# Minibinder edits against an elongation factor G-binding protein

The binder covered a patch of β-strands and loops, bordered by a helix, on a Pseudonocardiaceae protein containing an elongation factor G-binding protein C-terminal treble-clef zinc-finger domain. This surface mixed small aliphatic and aromatic side chains with several charged ones.

Target sequence: MAVRRIIPAVQPLDENRIRKSFVNCSKGEAQRLALPAGLAGLDWSEVDFLGWRDPRAAQNAYLVAPYGDEVVGVALRAAAKHRSSVKSSLCAFCGTIHAATDVSLFAARRIGAAGKQGNTVGTYACADLACGLYLRGKRRPAVHNPVDRAPLAERVERMLANVARFLDEVTTNNVG

Starting binder, 64 residues: DDYYSIFLVLKRKGKLPEVKEFKNEKELLEFLKKSDNPKMVKEALKQYNEYKNEPGDIKIKYPQ

Co-folded model of the target and the binder:
Amino acid sequence: MAVRRIIPAVQPLDENRIRKSFVNCSKGEAQRLALPAGLAGLDWSEVDFLGWRDPRAAQNAYLVAPYGDEVVGVALRAAAKHRSSVKSSLCAFCGTIHAATDVSLFAARRIGAAGKQGNTVGTYACADLACGLYLRGKRRPAVHNPVDRAPLAERVERMLANVARFLDEVTTNNVG
Amino acid sequence: DDYYSIFLVLKRKGKLPEVKEFKNEKELLEFLKKSDNPKMVKEALKQYNEYKNEPGDIKIKYPQ
Repeated sequence: MAVRRIIPAVQPLDENRIRKSFVNCSKGEAQRLALPAGLAGLDWSEVDFLGWRDPRAAQNAYLVAPYGDEVVGVALRAAAKHRSSVKSSLCAFCGTIHAATDVSLFAARRIGAAGKQGNTVGTYACADLACGLYLRGKRRPAVHNPVDRAPLAERVERMLANVARFLDEVTTNNVG
Repeated sequence: DDYYSIFLVLKRKGKLPEVKEFKNEKELLEFLKKSDNPKMVKEALKQYNEYKNEPGDIKIKYPQ
């Protein structure tokens, strides 16, 4: 049986695997970060990627996702929501339309020399980083979303591809 | 630390934005002083001054 290029659902991750997956922060930072709540009780068959904010310091956020044949984690800096926007905003990962306050700018330091120079890459995503819950209908956005009639597997694949494009930017140690 | 950051969001056509984070006004001004893009510097200072006395992180977008 040939293995397709599409990665299967995330395999269960324990604390050690999560902390070792981080690529854009020090080992010390990875050891000190707050893990997501309820990790031991997760239904991994319904986890597409892990995303969470530090409950004690909401400006710190984390993303752990499939990337190629691996799991890659990135530390994120979450900015306050747009004060100048009263319009709906769209998550770059799952495509959910949110009220402006429910999308945040997340910035990840690039790896390597670029990151040491302060270079980061940004994206706008669900403020709670619960993209899979919105996509699967397990969490309802505050504003109306049109029905996406594509099969769930296709929608998950698209979301993970969007996450992977973000991770490409973080892990590509290029100047230009 | 409870200090708010300054984020300069540099939009790029067809690519994810580049974001520069500054921990304070001094770092922002030092970066802008070295820039060879006077339109960006002018817009960044305008947006910074508009929002610097408000709570929360400051997000400066260029081009908007």

All structures and effects on binding were computed predictions, and none was measured. Each candidate was made from the best design so far, called the parent, and compared with it.

Candidate 1. E to Q at position 21 with D to S at position 57, against the parent: predicted weaker. In the binder's second strand, E21 had formed a salt bridge with target R77, while loop residue D57 had rested on target A79 and hydrogen-bonded to the backbone of A80. The candidate, which lacked both charges, could not be placed reliably on the target, and the effects of its two edits could not be separated.

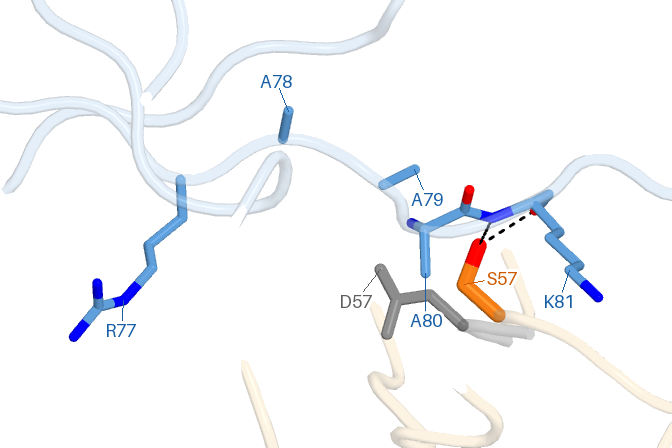
D to S at position 57 near target R77, A78, A79, A80 and K81, with the old side chain gray, the new one orange and target residues blue. These views use one predicted model apiece and draw its polar contacts as dashes; some don't hold up in repeat predictions, and the text doesn't count them.

Candidate 2. With K to Y at position 61, predicted binding strength fell sharply. K61, in the third strand, had only grazed target Y124. A bulky ring may have been hard to accommodate there, but the binding mode was too uncertain to confirm this.

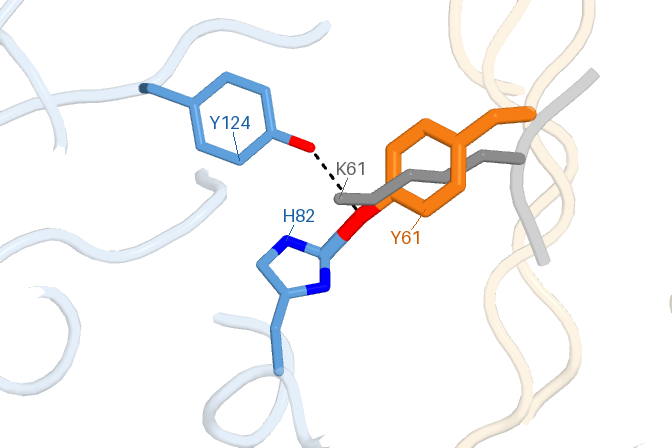
K to Y at position 61, with target H82 and Y124.

Candidate 3. Versus the parent, the variant with E to Y at position 54 was predicted to be the weaker binder. Loop residue E54 had lain against target R83 in a salt bridge. Tyrosine cannot supply that negative charge, a plausible cost, although no dependable model of the new complex emerged.

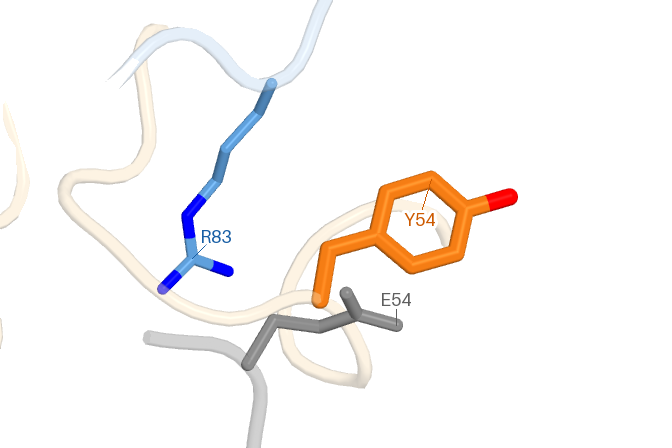
E to Y at position 54, with target R83.

Candidate 4. K to F at position 15, against the parent: weaker in the prediction. This loop lysine had made no lasting contact with the target, and the variant's placement was unresolved, so contacts did not explain the decline.

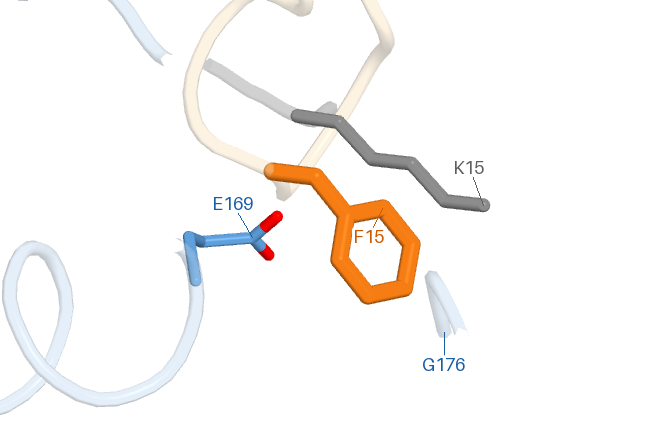
K to F at position 15, with target E169 and G176.

Candidate 5. With E to Q at position 21 alone, computed binding strength dropped. Glutamine has nearly the shape of glutamate but no charge, so the salt bridge to target R77 probably mattered, though the variant again had no well-defined position. This edit was enough to cause a decline, leaving the role of S57 in candidate 1 unknown.

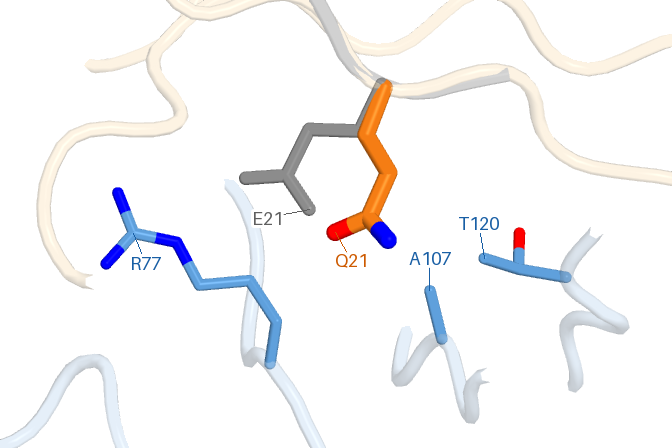
E to Q at position 21, with target R77, A107 and T120.

Candidate 6. The variant with D to Y at position 1 and R to Q at position 12 was expected to bind more weakly than the parent. D1 had no regular partner on the target, whereas loop residue R12 had paired with target E169 while sitting near the like charge of R110. With two edits and no trustworthy bound structure, the cause stayed open. The starting design remained the parent.

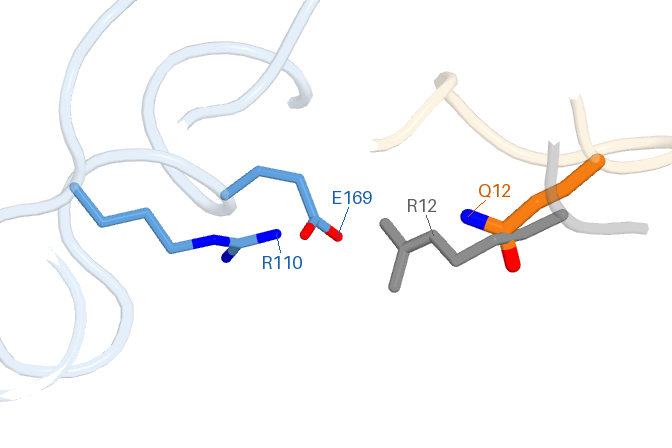
R to Q at position 12, with target R110 and E169.

Candidate 7. F to W at position 7, against the parent: predicted stronger. In the first strand, F7 had covered target A79 and L105. The larger indole kept both and also reached R77 and A78, which suggested that this shallow surface had room for a broader ring. Although binder D57 lost its packing against A79, this candidate became the parent.

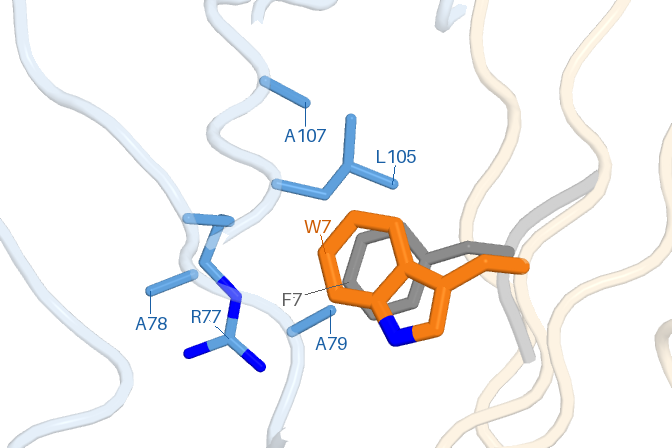
F to W at position 7, with target R77, A78, A79, L105 and A107.

Candidate 8. With K to E at position 61, modelled binding strength grew. Where lysine had just brushed target Y124, glutamate formed a hydrogen bond with it. A carboxylate is a good acceptor for a tyrosine hydroxyl, and this offered a likely reason why glutamate helped where tyrosine had not. The edit was carried forward.

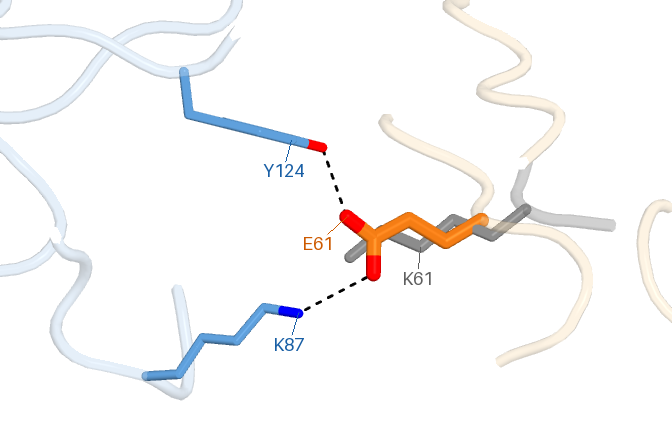
K to E at position 61, with target K87 and Y124.

Candidate 9. Versus the parent, the variant with E to G at position 61 was probably the weaker binder, as modelled. Glycine lost the hydrogen bond to target Y124 and made no stable contact in its place. This supported the value of the bond, though glycine may also have loosened the strand. E61 stayed.

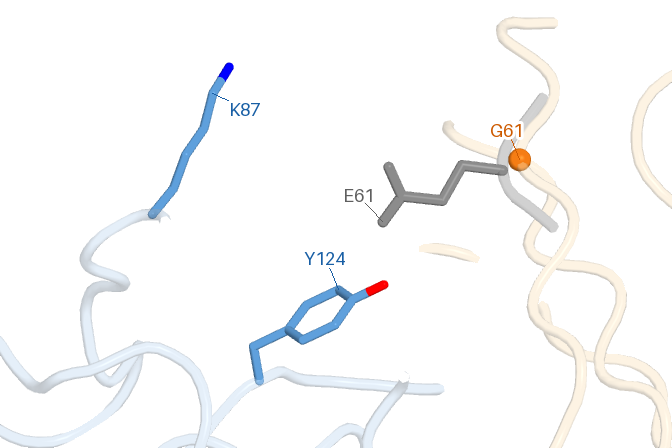
E to G at position 61, with target K87 and Y124.

Candidate 10. K to D at position 39, against the parent: predicted equivalent. Neither side chain engaged the target from this spot in the binder's second helix, which probably explained why reversing the charge mattered so little. The edit was not kept.

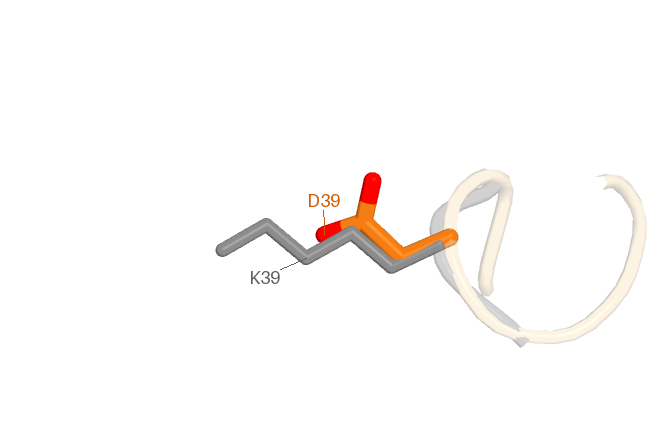
K to D at position 39, with no target residue close enough to draw.

Candidate 11. With L to F at position 16, predicted binding strength rose. This loop leucine had nestled against target V121, F166 and E169. Phenylalanine retained those, added F93, T123 and R165, and made a backbone hydrogen bond with E169. Elsewhere, binder E54 regained its packing and salt bridge with target R83. The ring seemed to fill the largely nonpolar site between strand and helix more completely, and the candidate became the parent.

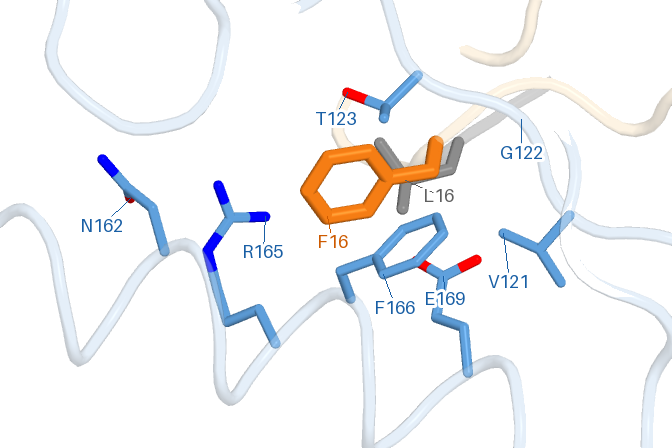
L to F at position 16, with target V121, G122, T123, N162, R165, F166 and E169.

Candidate 12. The variant with D to G at position 2 was expected to bind about as well as the parent. This residue, near the binder's N-terminus, had no consistent target contact before or after. The parent was unchanged.

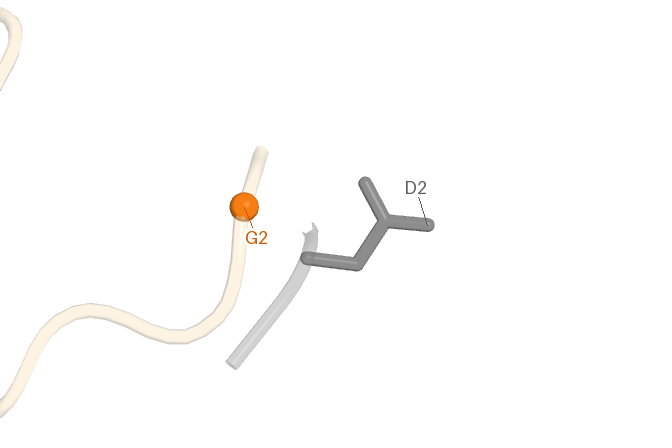
D to G at position 2, with no target residue in range.

Candidate 13. V to I at position 9 with F to W at position 16, against the parent: predicted much weaker. In the first strand, I9 touched target L105 as V9 had. W16 kept the neighbors of F16 and added A92, but the backbone hydrogen bond with E169 disappeared. Binder P17, E54 and K59 also lost their packing against target G122, R83 and L105, respectively. Extra bulk may have shifted the binder, but neither edit was tested alone, and both were dropped.

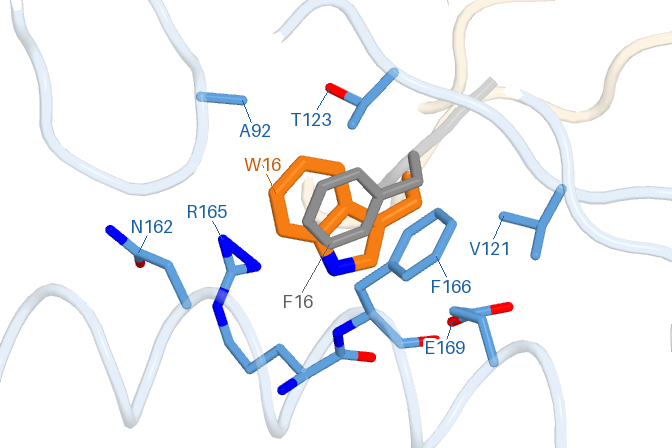
F to W at position 16, with target A92, V121, T123, N162, R165, F166 and E169.

Candidate 14. With V to S at position 9, computed binding strength shrank. Valine had lain against target L105, and the small, polar serine no longer held that contact. A nonpolar side chain therefore seemed useful here, and V9 was retained.

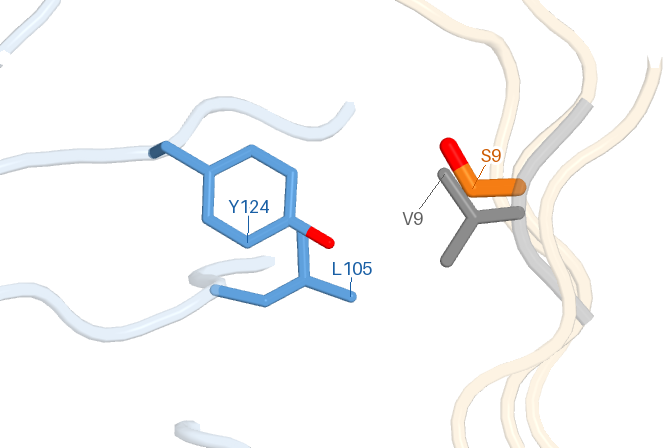
V to S at position 9, with target L105 and Y124.

Candidate 15. Versus the parent, the variant with R to K at position 12 was predicted to be an equally good binder. Lysine gave up the salt bridge with target E169 but also escaped the like charge of R110, so the two changes may have cancelled. Binder F16 also slipped off target F93. The salt bridge appeared dispensable in this setting, but the parent kept R12.

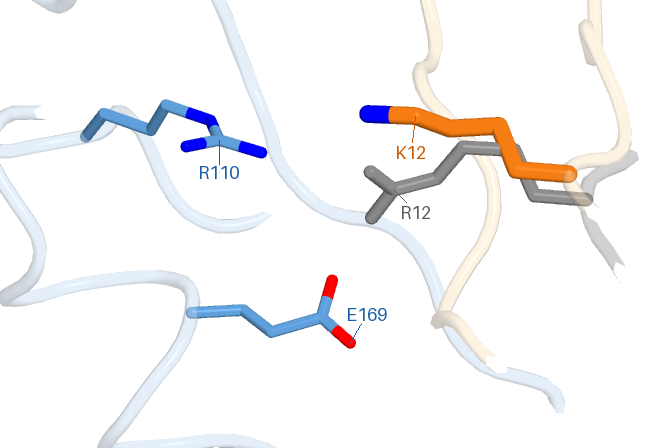
R to K at position 12, with target R110 and E169.

Candidate 16. K to I at position 59 with I to L at position 60, against the parent: stronger by prediction. Both lay in the third strand. I59 leaned on target L105 as K59 had, position 60 stayed out of contact, and binder P17 lost its packing against target G122. Isoleucine may have suited the nonpolar L105 and the strand better than lysine, but the contacts showed no clear gain and neither edit was isolated. Both were carried forward.

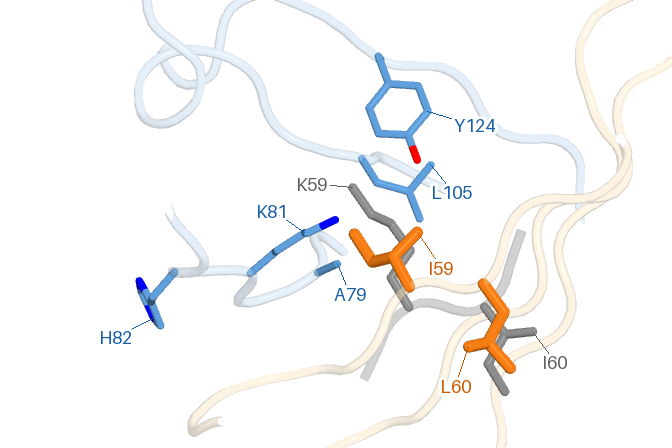
K to I at position 59 and I to L at position 60, with target A79, K81, H82, L105 and Y124.

Candidate 17. With D to G at position 2, now on the new parent, predicted binding strength held steady. As in candidate 12, neither residue settled against the target, and the edit was left out.

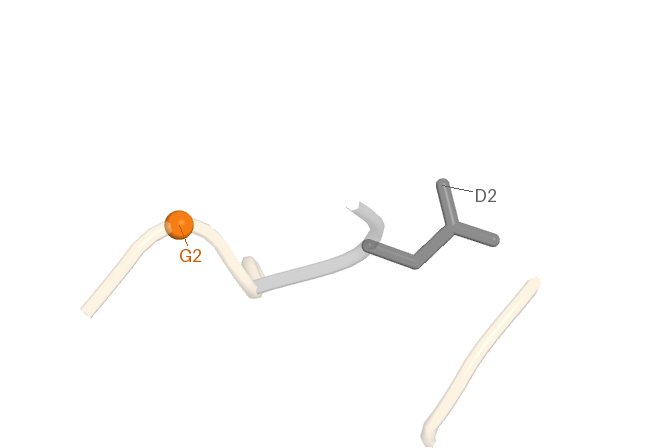
D to G at position 2, with the old binder laid onto the new pose and no target residue near enough to draw.

Candidate 18. The variant with E to L at position 50 was expected to match the parent in binding. Neither side chain made lasting target contact from the second helix. Binder F16 lost touch with target F93 at no evident cost, and the edit was not adopted.

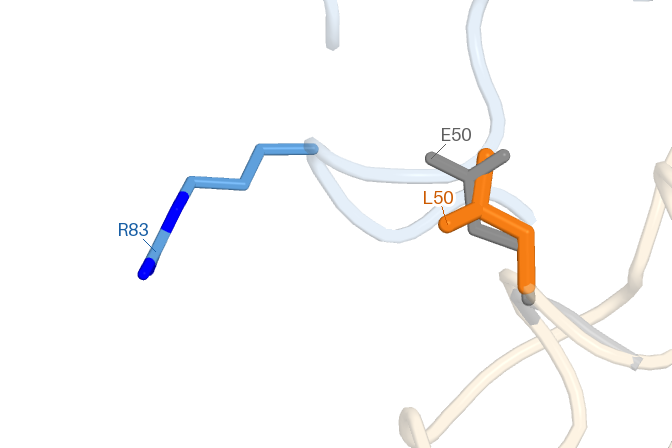
E to L at position 50, with target R83.

The best design overall was candidate 16, carrying W7, F16, I59, L60 and E61. It had a confidently modelled interface and was predicted to bind far more strongly than the starting design.

Final sequence: DDYYSIWLVLKRKGKFPEVKEFKNEKELLEFLKKSDNPKMVKEALKQYNEYKNEPGDIILEYPQ

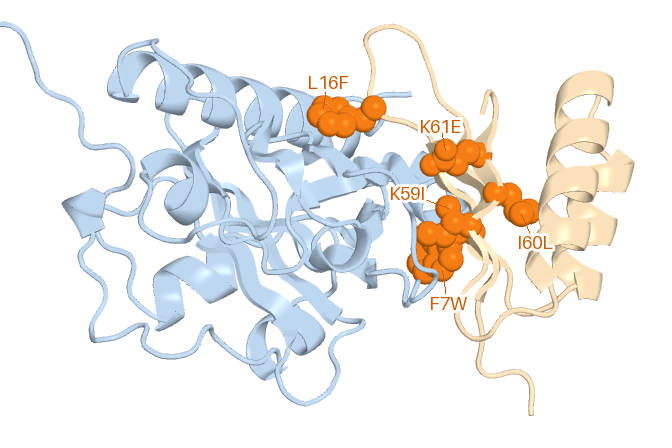
The final complex, with the target pale blue, the binder pale orange and the side chains that differ from the start as orange spheres.

The predictions favored two aromatic anchors on the binder: tryptophan at position 7, spread over target R77, A78, A79 and L105, and phenylalanine at position 16, against target F93, V121, T123, R165, F166 and E169. Binder V9 and I59 added aliphatic cover on L105. Between the anchors, binder P17 and V19 made backbone hydrogen bonds with target G122 and T120, and V19 rested on A107.

Among polar contacts, the predictions favored glutamate at binder position 21 for target R77 and at position 61 for target Y124. Binder K20 and D57 hydrogen-bonded to target N119 and the A80 backbone, though neither was tested alone. Position 12 tolerated arginine or lysine, and the edits at positions 2, 39 and 50 made little difference.

The predictions argued against glutamine at binder position 21, serine at 9, tyrosine or glycine at 61, tyrosine at 54, phenylalanine at 15, and the pairing of Y1 with Q12. They also disfavored enlarging positions 9 and 16 together, where touching more of the target at one site came with lost contacts at others.